# A nanobody against a helical face of Rothia MazG

The surface this nanobody covers is mostly helical, with acidic side chains lying beside exposed tyrosines and small hydrophobic patches. It belongs to a Rothia protein containing a putative MazG NTP pyrophosphohydrolase catalytic core domain.

Target sequence: MLKNDDYVYDMRDDDYYPPHLVQKVADELRKFDELLEAGERDPQKIQARADEVTKNINTLADEFDEEDSEIETVARESIAETFYLILKEYGLEEDFDIEELIAERDW

Starting nanobody: EVQLVESGGRLVRTGGSLRLSCAASGFTFSKAVMGWFRQAPGKEREVVAAIRVYIGLTWHADFVKGRFTISRDNAKNTVYLQMNSLKPEDTAVYYCAAPRFFFQLGEPDYWGQGTQVTVSS

A model of the two together, with the target as the first chain:
């Protein structure tokens, strides 16, 4: 499992993003990490969890907007890097294309 | 002013090894994305490898996997490309670059001048 501060580090390090919303994004990404920590290795189930996490982050975009922030390119790249870091921790980084993994994103 | 300065390019024989260096200045190296690109005569420039310096996350193109390794030295603001098992098709000008994003390498913000690598039969 990644440390809490390693989820979306670039968002945490940037005052543009409300810290409580950054933590909500991190909590969604932790659900992906937890699935792999529990030993799931079926590509279809891994993709399904990534879709769930991605769609939940989609719904957070409105909360960012309400606080004069936005899930934009820096946030998108930070989220994509976090997915890749999680996969690498379990040796799965070669089994998934990140752009395909998060294809359900609207950010 | 951002500067990327490559060094280490030279003539080597097939099967040889070479390490390229890129000294970076004028931006926050520790948070940067850095990459190596190459351009062979008559071909388009192509990405070889990239690194997200902060976390040491690396990516290598399939045509160099197992032969080339990107790395960094944060104390020297320097990235390296270790090239092993060199082939004549690796002959190119190698460029250090600073892409904006690790997963979007196609349009780096900054480029070095390039260093020539020639691999002889």
């Amino acid at each position: 499992m990644l440390k809490n501060d390693d989820y979306v580090y670039d968002m945490r390090d940037d005052d543009y993003y409300p810290p409580h919303l950054v933590q909500k994004v991190a909590d969604e990404l932790r659900k992906f990490d937890e699935l792999l920590e529990a030993g799931e290795r079926d590509p279809q189930k891994i993709q399904a969890r990534a879709d769930e996490v991605t769609k939940n982050i989609n719904t957070l975009a409105d909360e960012f907007d309400e606080e004069d922030s936005e899930i934009e390119t820096v946030a998108r790249e930070s989220i994509a890097e976090t997915f890749y870091l999680i996969l690498k921790e379990y040796g799965l980084e070669e089994d998934f294309d990140i752009e395909e993994l998060i294809a359900e994103r609207d950010w | 002013e951002v500067q990327l300065v490559e060094s280490g390019g030279r003539l080597v024989r097939t099967g040889g090894s070479l390490r390229l260096s890129c000294a970076a200045s004028g931006f926050t190296f520790s948070k940067a994305v850095m990459g190596w690109f190459r351009q062979a005569p008559g071909k388009e420039r192509e990405v070889v490898a990239a690194i997200r310096v902060y976390i040491g996350l690396t990516w290598h193109a399939d045509f160099v996997k197992g032969r080339f390794t990107i790395s960094r030295d944060n104390a020297k603001n320097t990235v390296y490309l270790q090239m092993n098992s060199l082939k004549p098709e690796d002959t190119a000008v190698y460029y250090c670059a600073a892409p904006r994003f690790f997963f979007q390498l196609g349009e780096p913000d900054y480029w070095g001048q390039g260093t020539q690598v020639t691999v002889s039969s």

All structures and outcomes here are computed predictions, not laboratory measurements. Numbering is sequential along each chain and follows no antibody scheme.

At the start, Lys31 in the binder's CDR1 forms a salt bridge with target Asp13. In CDR2, Arg52 pairs with target Asp10 and Glu81, while Tyr54, Ile55 and Leu57 rest against target Tyr9, Leu85 and Tyr84, respectively. CDR3 gathers Phe101, Phe103 and Gln104 around target Glu77. Each mutant is made from the running best, initially this design.

## CDR3 and CDR2 along the helix bearing target Tyr84

Taken alone, the F103E mutant is predicted to bind less tightly than the running best. Binder Phe103 lies against target Ala80, Glu81, Tyr84 and Ile98, and makes a backbone hydrogen bond to Glu77. With glutamate, no reliable complex emerges, plausibly because a packed ring gives way to a negative charge among acids.

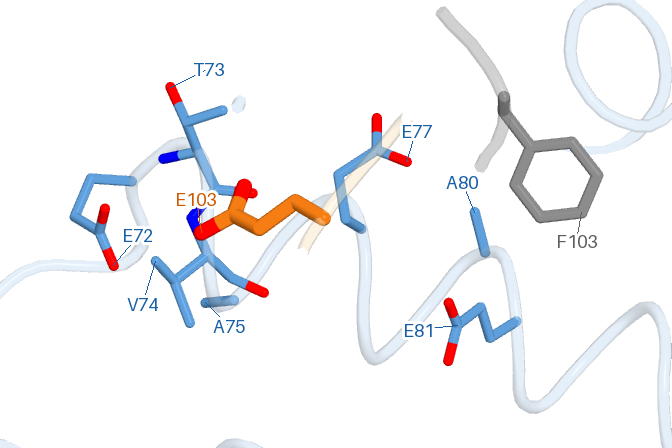
F103E overlaid on the earlier pose near target Glu77, Ala80 and Glu81, with the old side chain gray, the new one orange and target residues blue. In every panel, a dashed line is a polar contact in that particular model; the discussion ignores those that don't recur across predictions.

After I55V, the binder is predicted to hold on about as tightly as the running best does. Isoleucine touches target Leu85, while the smaller valine touches Glu81 and Tyr84 as well. The added contacts bring no evident benefit, and Ile55 stays.

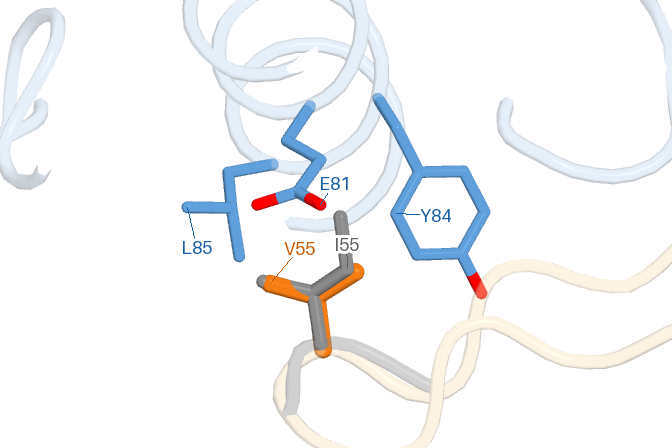
I55V beside target Glu81, Tyr84 and Leu85, with the old binder overlaid on the new pose.

What L57R does is reduce predicted binding. Leucine offers target Tyr84 a nonpolar surface, and with arginine the binder cannot be placed with confidence. A charged group seems to suit this spot poorly, however acidic the wider surface.

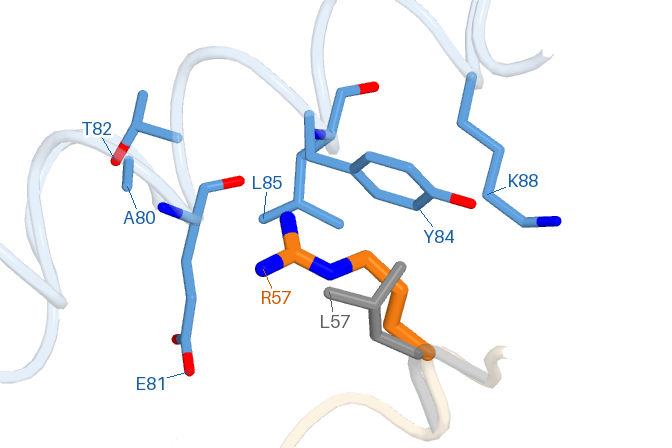
L57R overlaid on the earlier pose near target Glu81, Tyr84, Leu85 and Lys88.

In predicted binding, the L57M mutant is improved. Methionine keeps leucine's contact with target Tyr84, and binder Ile55 gains a backbone hydrogen bond to target Lys88. The flexible, unbranched chain may let the loop settle more comfortably. This becomes the running best.

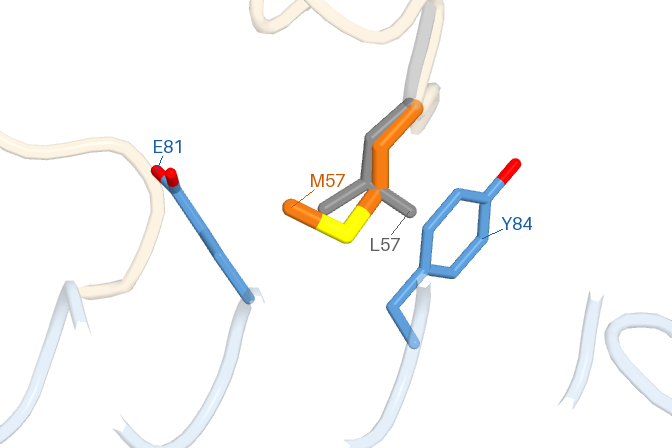
L57M beside target Glu81 and Tyr84, with the old binder overlaid on the new pose.

## The CDR3 rings around target Glu77

In CDR3, F103E on the Met57 background greatly weakens modelled binding. Here Phe103 packs against target Glu77, Ala80, Ile98 and Glu99, still with its backbone bond to Glu77. Glutamate again leaves the docking uncertain, probably through lost packing and repulsion from those acids.

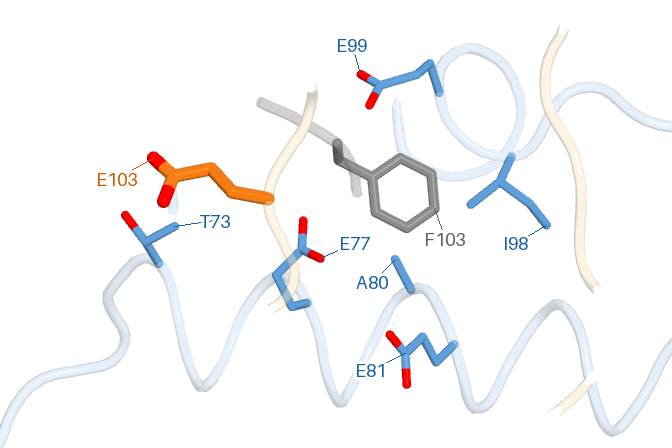
F103E overlaid on the earlier pose near target Glu77, Ala80, Ile98 and Glu99.

If F102N is introduced, the expected result is a large loss of binding. Binder Phe102 makes a backbone hydrogen bond to target Glu77, and the mutant has no dependable placement. Asparagine could make the same bond, so that contact does not explain the loss; perhaps the ring supports the loop's shape.

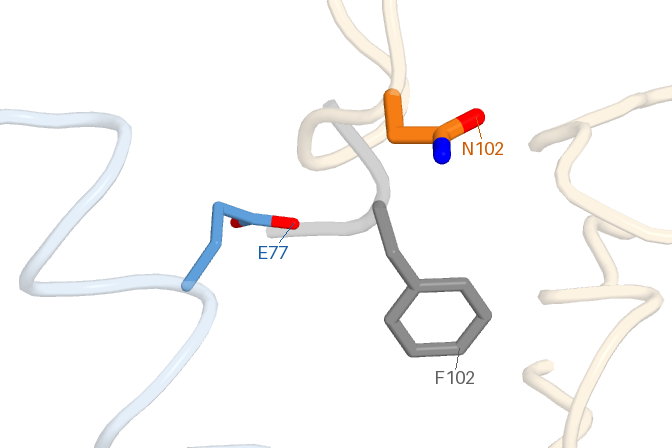
F102N overlaid on the earlier pose beside target Glu77.

Taken together, Y54I, F101N and F103K are predicted to make binding far weaker. The original rings cover target Tyr9, the Thr73 and Val74 patch, and the region around Ala80 and Ile98, respectively. Without them no convincing complex forms, though the blame cannot be assigned to any one replacement.

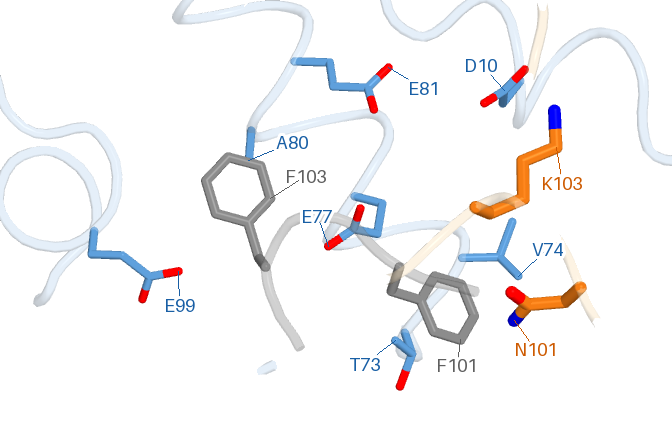
F103K and F101N overlaid on the earlier pose near target Thr73, Val74, Glu77 and Ala80.

## The loops facing target Tyr9 and Asp10

After Y54I alone, the binder is expected to hold on more loosely than the running best. Tyr54 leans on target Tyr9, whereas isoleucine makes no lasting contact with the target. The shorter, branched side chain probably cannot reach the ring.

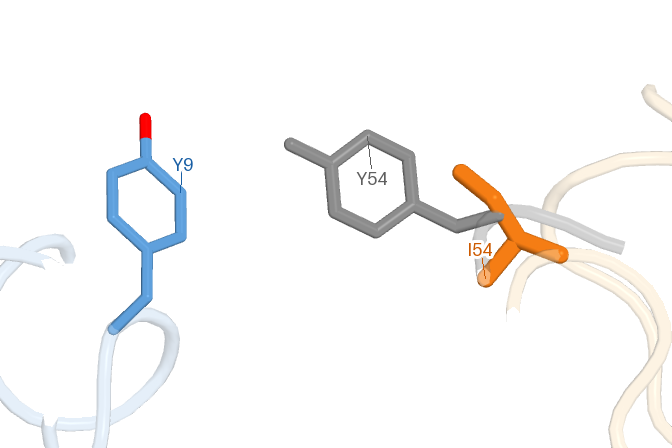
Y54I beside target Tyr9.

What Y54L, I55N and M57F do together is sharply reduce predicted binding. These CDR2 positions normally contact target Tyr9, Glu81, Tyr84, Leu85 and Lys88, but the mutant finds no well-defined position. A polar asparagine on the hydrophobic patch could be responsible, as could a rigid ring at 57 or shorter reach at 54.

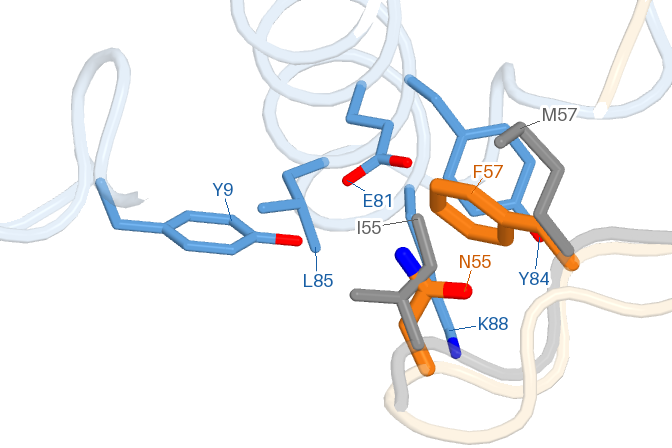
I55N and M57F overlaid on the earlier pose near target Glu81, Tyr84, Leu85 and Lys88.

As far as computed binding goes, the Y54G mutant is impaired. Glycine gives up the packing against target Tyr9 and gains no stable contact in return. As with isoleucine, the likely problem is lack of reach, and Tyr54 stays.

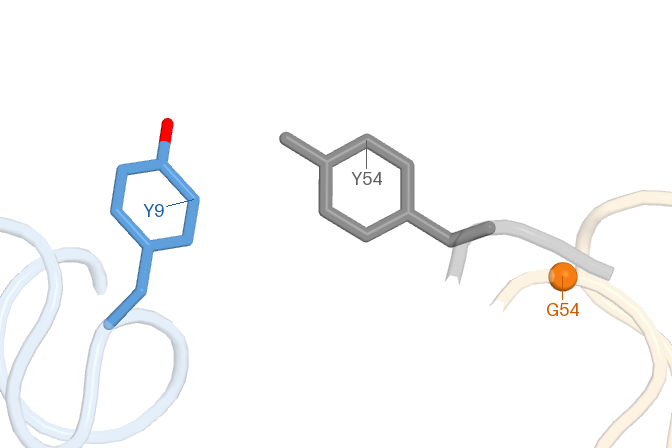
Y54G beside target Tyr9.

Across CDR2 and CDR3, the combination Y54R, P99A and F101Y strengthens predicted binding. Arg54 keeps the contact with target Tyr9, and binder Ala99, like the proline, makes no persistent contact. Tyr101 retains target Val74 and Glu77 but exchanges Thr73 for Asp10.

The binder also shifts. Its Arg52 and Arg100 gain salt bridges to target Glu77 and Asp10, respectively, and Met57 reaches target Glu81. Binder Phe103 stops packing against target Glu77, Ala80 and Ile98 and now sits on Thr73 and Val74. Better charge pairing may explain the gain, but no single replacement can be credited. All three pass into the running best.

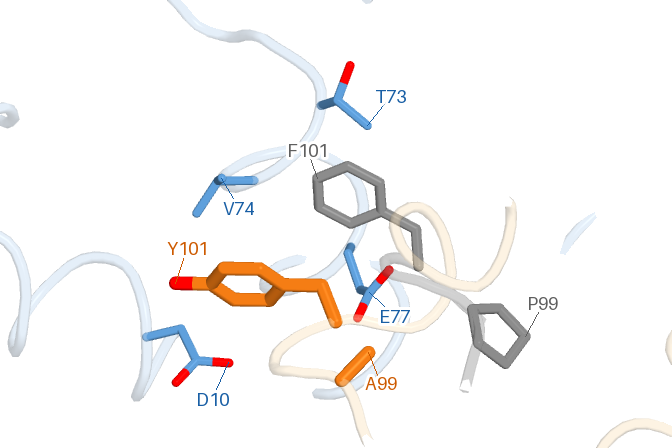
F101Y and P99A with target Asp10, Thr73, Val74 and Glu77.

## The target helix from Thr73 to Lys88

If F103E is introduced now, the prediction is essentially no change in binding. Glutamate loses the ring's contact with target Val74, but still touches Thr73, hydrogen bonds to it and forms a salt bridge with Arg76. The backbone bond to target Glu77 survives, although the two acids sit close together. Binder Arg54 and Tyr101 lose target Tyr9 and Asp10, while Tyr101 picks up Thr73. Gains and costs seem to cancel in this pose, and Phe103 stays.

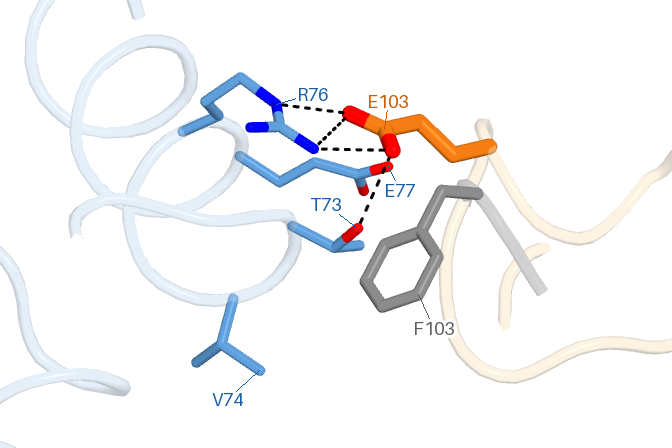
F103E among target Thr73, Val74, Arg76 and Glu77.

Taken alone, the M57L reversion is expected to bind less tightly than the running best. Leucine keeps target Tyr84 but loses Glu81. Binder Arg54 gains a salt bridge to that glutamate, while Arg52 loses its bridge to target Glu77. Methionine's longer reach appears useful in this pose too.

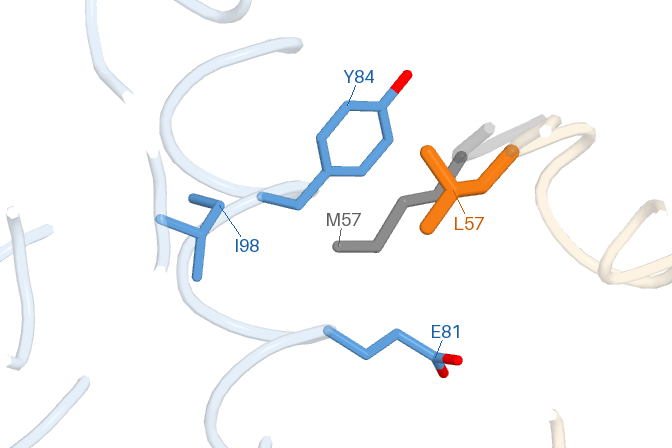
M57L near target Glu81, Tyr84 and Ile98.

After M57R, the modelled binder holds on far more loosely. Methionine fits against target Glu81 and Tyr84, whereas arginine yields no trustworthy arrangement. Length alone is apparently insufficient, and the site seems to prefer a nonpolar tip.

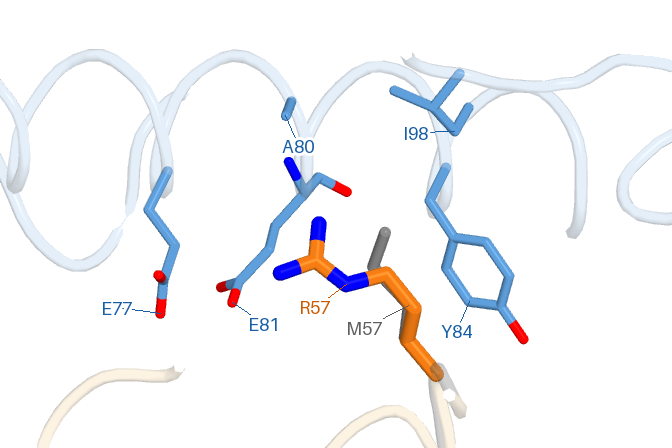
M57R overlaid on the earlier pose near target Glu77, Glu81 and Tyr84.

What I55M, M57Y and Y101V do is greatly reduce expected binding. Binder Ile55 and Met57 cover the patch around target Tyr84, and Tyr101 spans target Asp10, Val74 and Glu77. The mutant cannot be docked reliably. Crowding in CDR2 or lost coverage in CDR3 could each contribute.

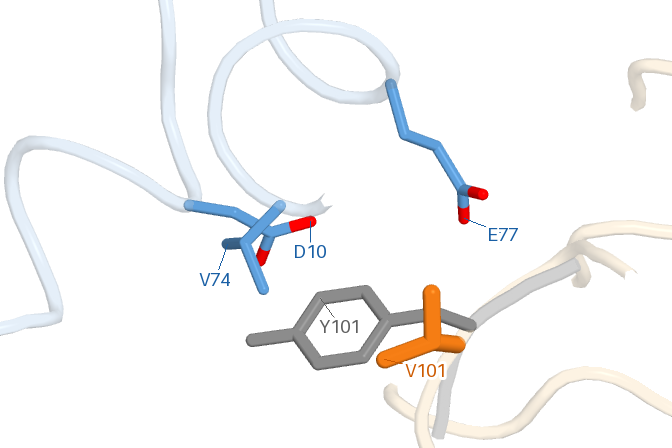
Y101V overlaid on the earlier pose near target Asp10, Val74 and Glu77.

In predicted binding, the mutant carrying I55L, Y101R and F103Y is severely impaired. The original residues line the target helix from Thr73 to Lys88, and no credible pose remains. Even the two conservative replacements alter branching or add a hydroxyl at packed sites, so arginine is not necessarily the cause.

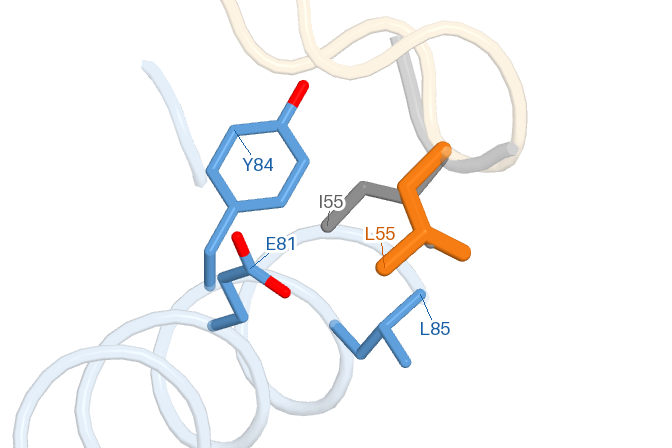
I55L overlaid on the earlier pose near target Glu81, Tyr84 and Leu85.

In CDR3, F103Q weakens computed binding. Glutamine keeps target Thr73 and the backbone bond to Glu77, loses Val74, and hydrogen bonds to Arg76. Binder Arg100 and Tyr101 both lose target Asp10, although Arg54 gains a salt bridge to target Glu81. Unlike glutamate, the neutral amide cannot form an ion pair with Arg76, which may leave the missing ring uncompensated.

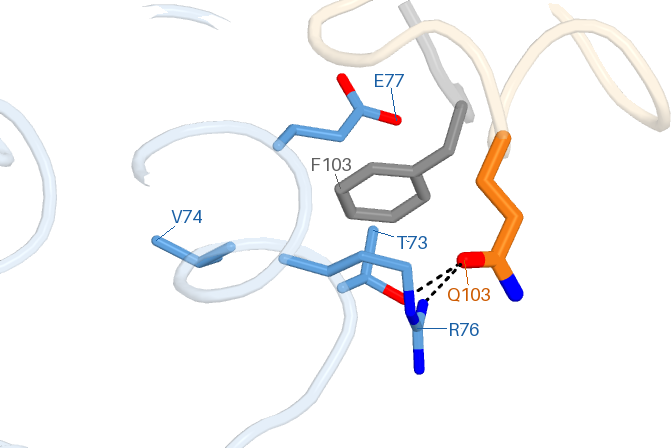
F103Q among target Thr73, Val74, Arg76 and Glu77.

## Between target Asp10 and Glu81

If R52K is introduced, the predicted verdict is stronger binding. Arginine pairs with target Asp10, Glu77 and Glu81; lysine keeps the bridges to Asp10 and Glu81 and still packs against the latter. Losing a salt bridge does not explain a gain, though the smaller charged group may fit more easily. Lys52 is kept.

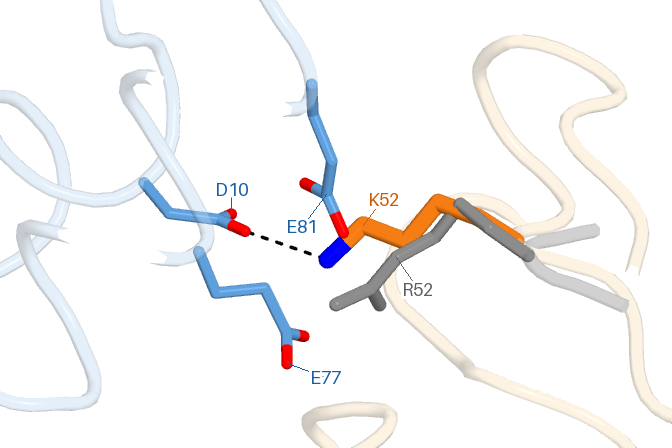
R52K among target Asp10, Glu77 and Glu81.

## The interface as a whole

The best design overall carries R52K, Y54R, L57M, P99A and F101Y. Its interface is confidently modelled, and it is predicted to bind far better than the starting nanobody.

Final nanobody: EVQLVESGGRLVRTGGSLRLSCAASGFTFSKAVMGWFRQAPGKEREVVAAIKVRIGMTWHADFVKGRFTISRDNAKNTVYLQMNSLKPEDTAVYYCAAARYFFQLGEPDYWGQGTQVTVSS

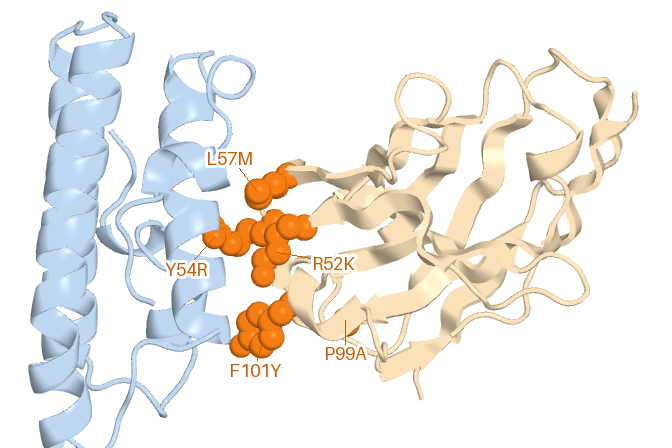
The whole final complex, with the target pale blue, the binder pale orange and the side chains that differ from the start as orange spheres.

The predictions favor positive side chains facing the target's acids. Binder Lys31 pairs with target Asp13, Lys52 with Asp10 and Glu81, Arg54 with Asp6, and Arg100 with Asp10 and Asp13. Lysine is preferred to arginine at 52. Position 54 seems to need enough reach to lie against target Tyr9, which tyrosine and arginine have and isoleucine and glycine lack.

Around target Tyr84 and Leu85, the predictions favor nonpolar residues: isoleucine or valine at binder position 55, and methionine over leucine at 57. Around target Thr73, Val74 and Glu77, they favor aromatic residues at binder positions 101 to 103, with backbone hydrogen bonds to Glu77.

The replacements to avoid, by these predictions, include arginine at 57, asparagine at 102 and glutamine at 103. Glutamate at 103 is tolerated only in the pose where it can pair with target Arg76, and even there it offers no predicted advantage over phenylalanine.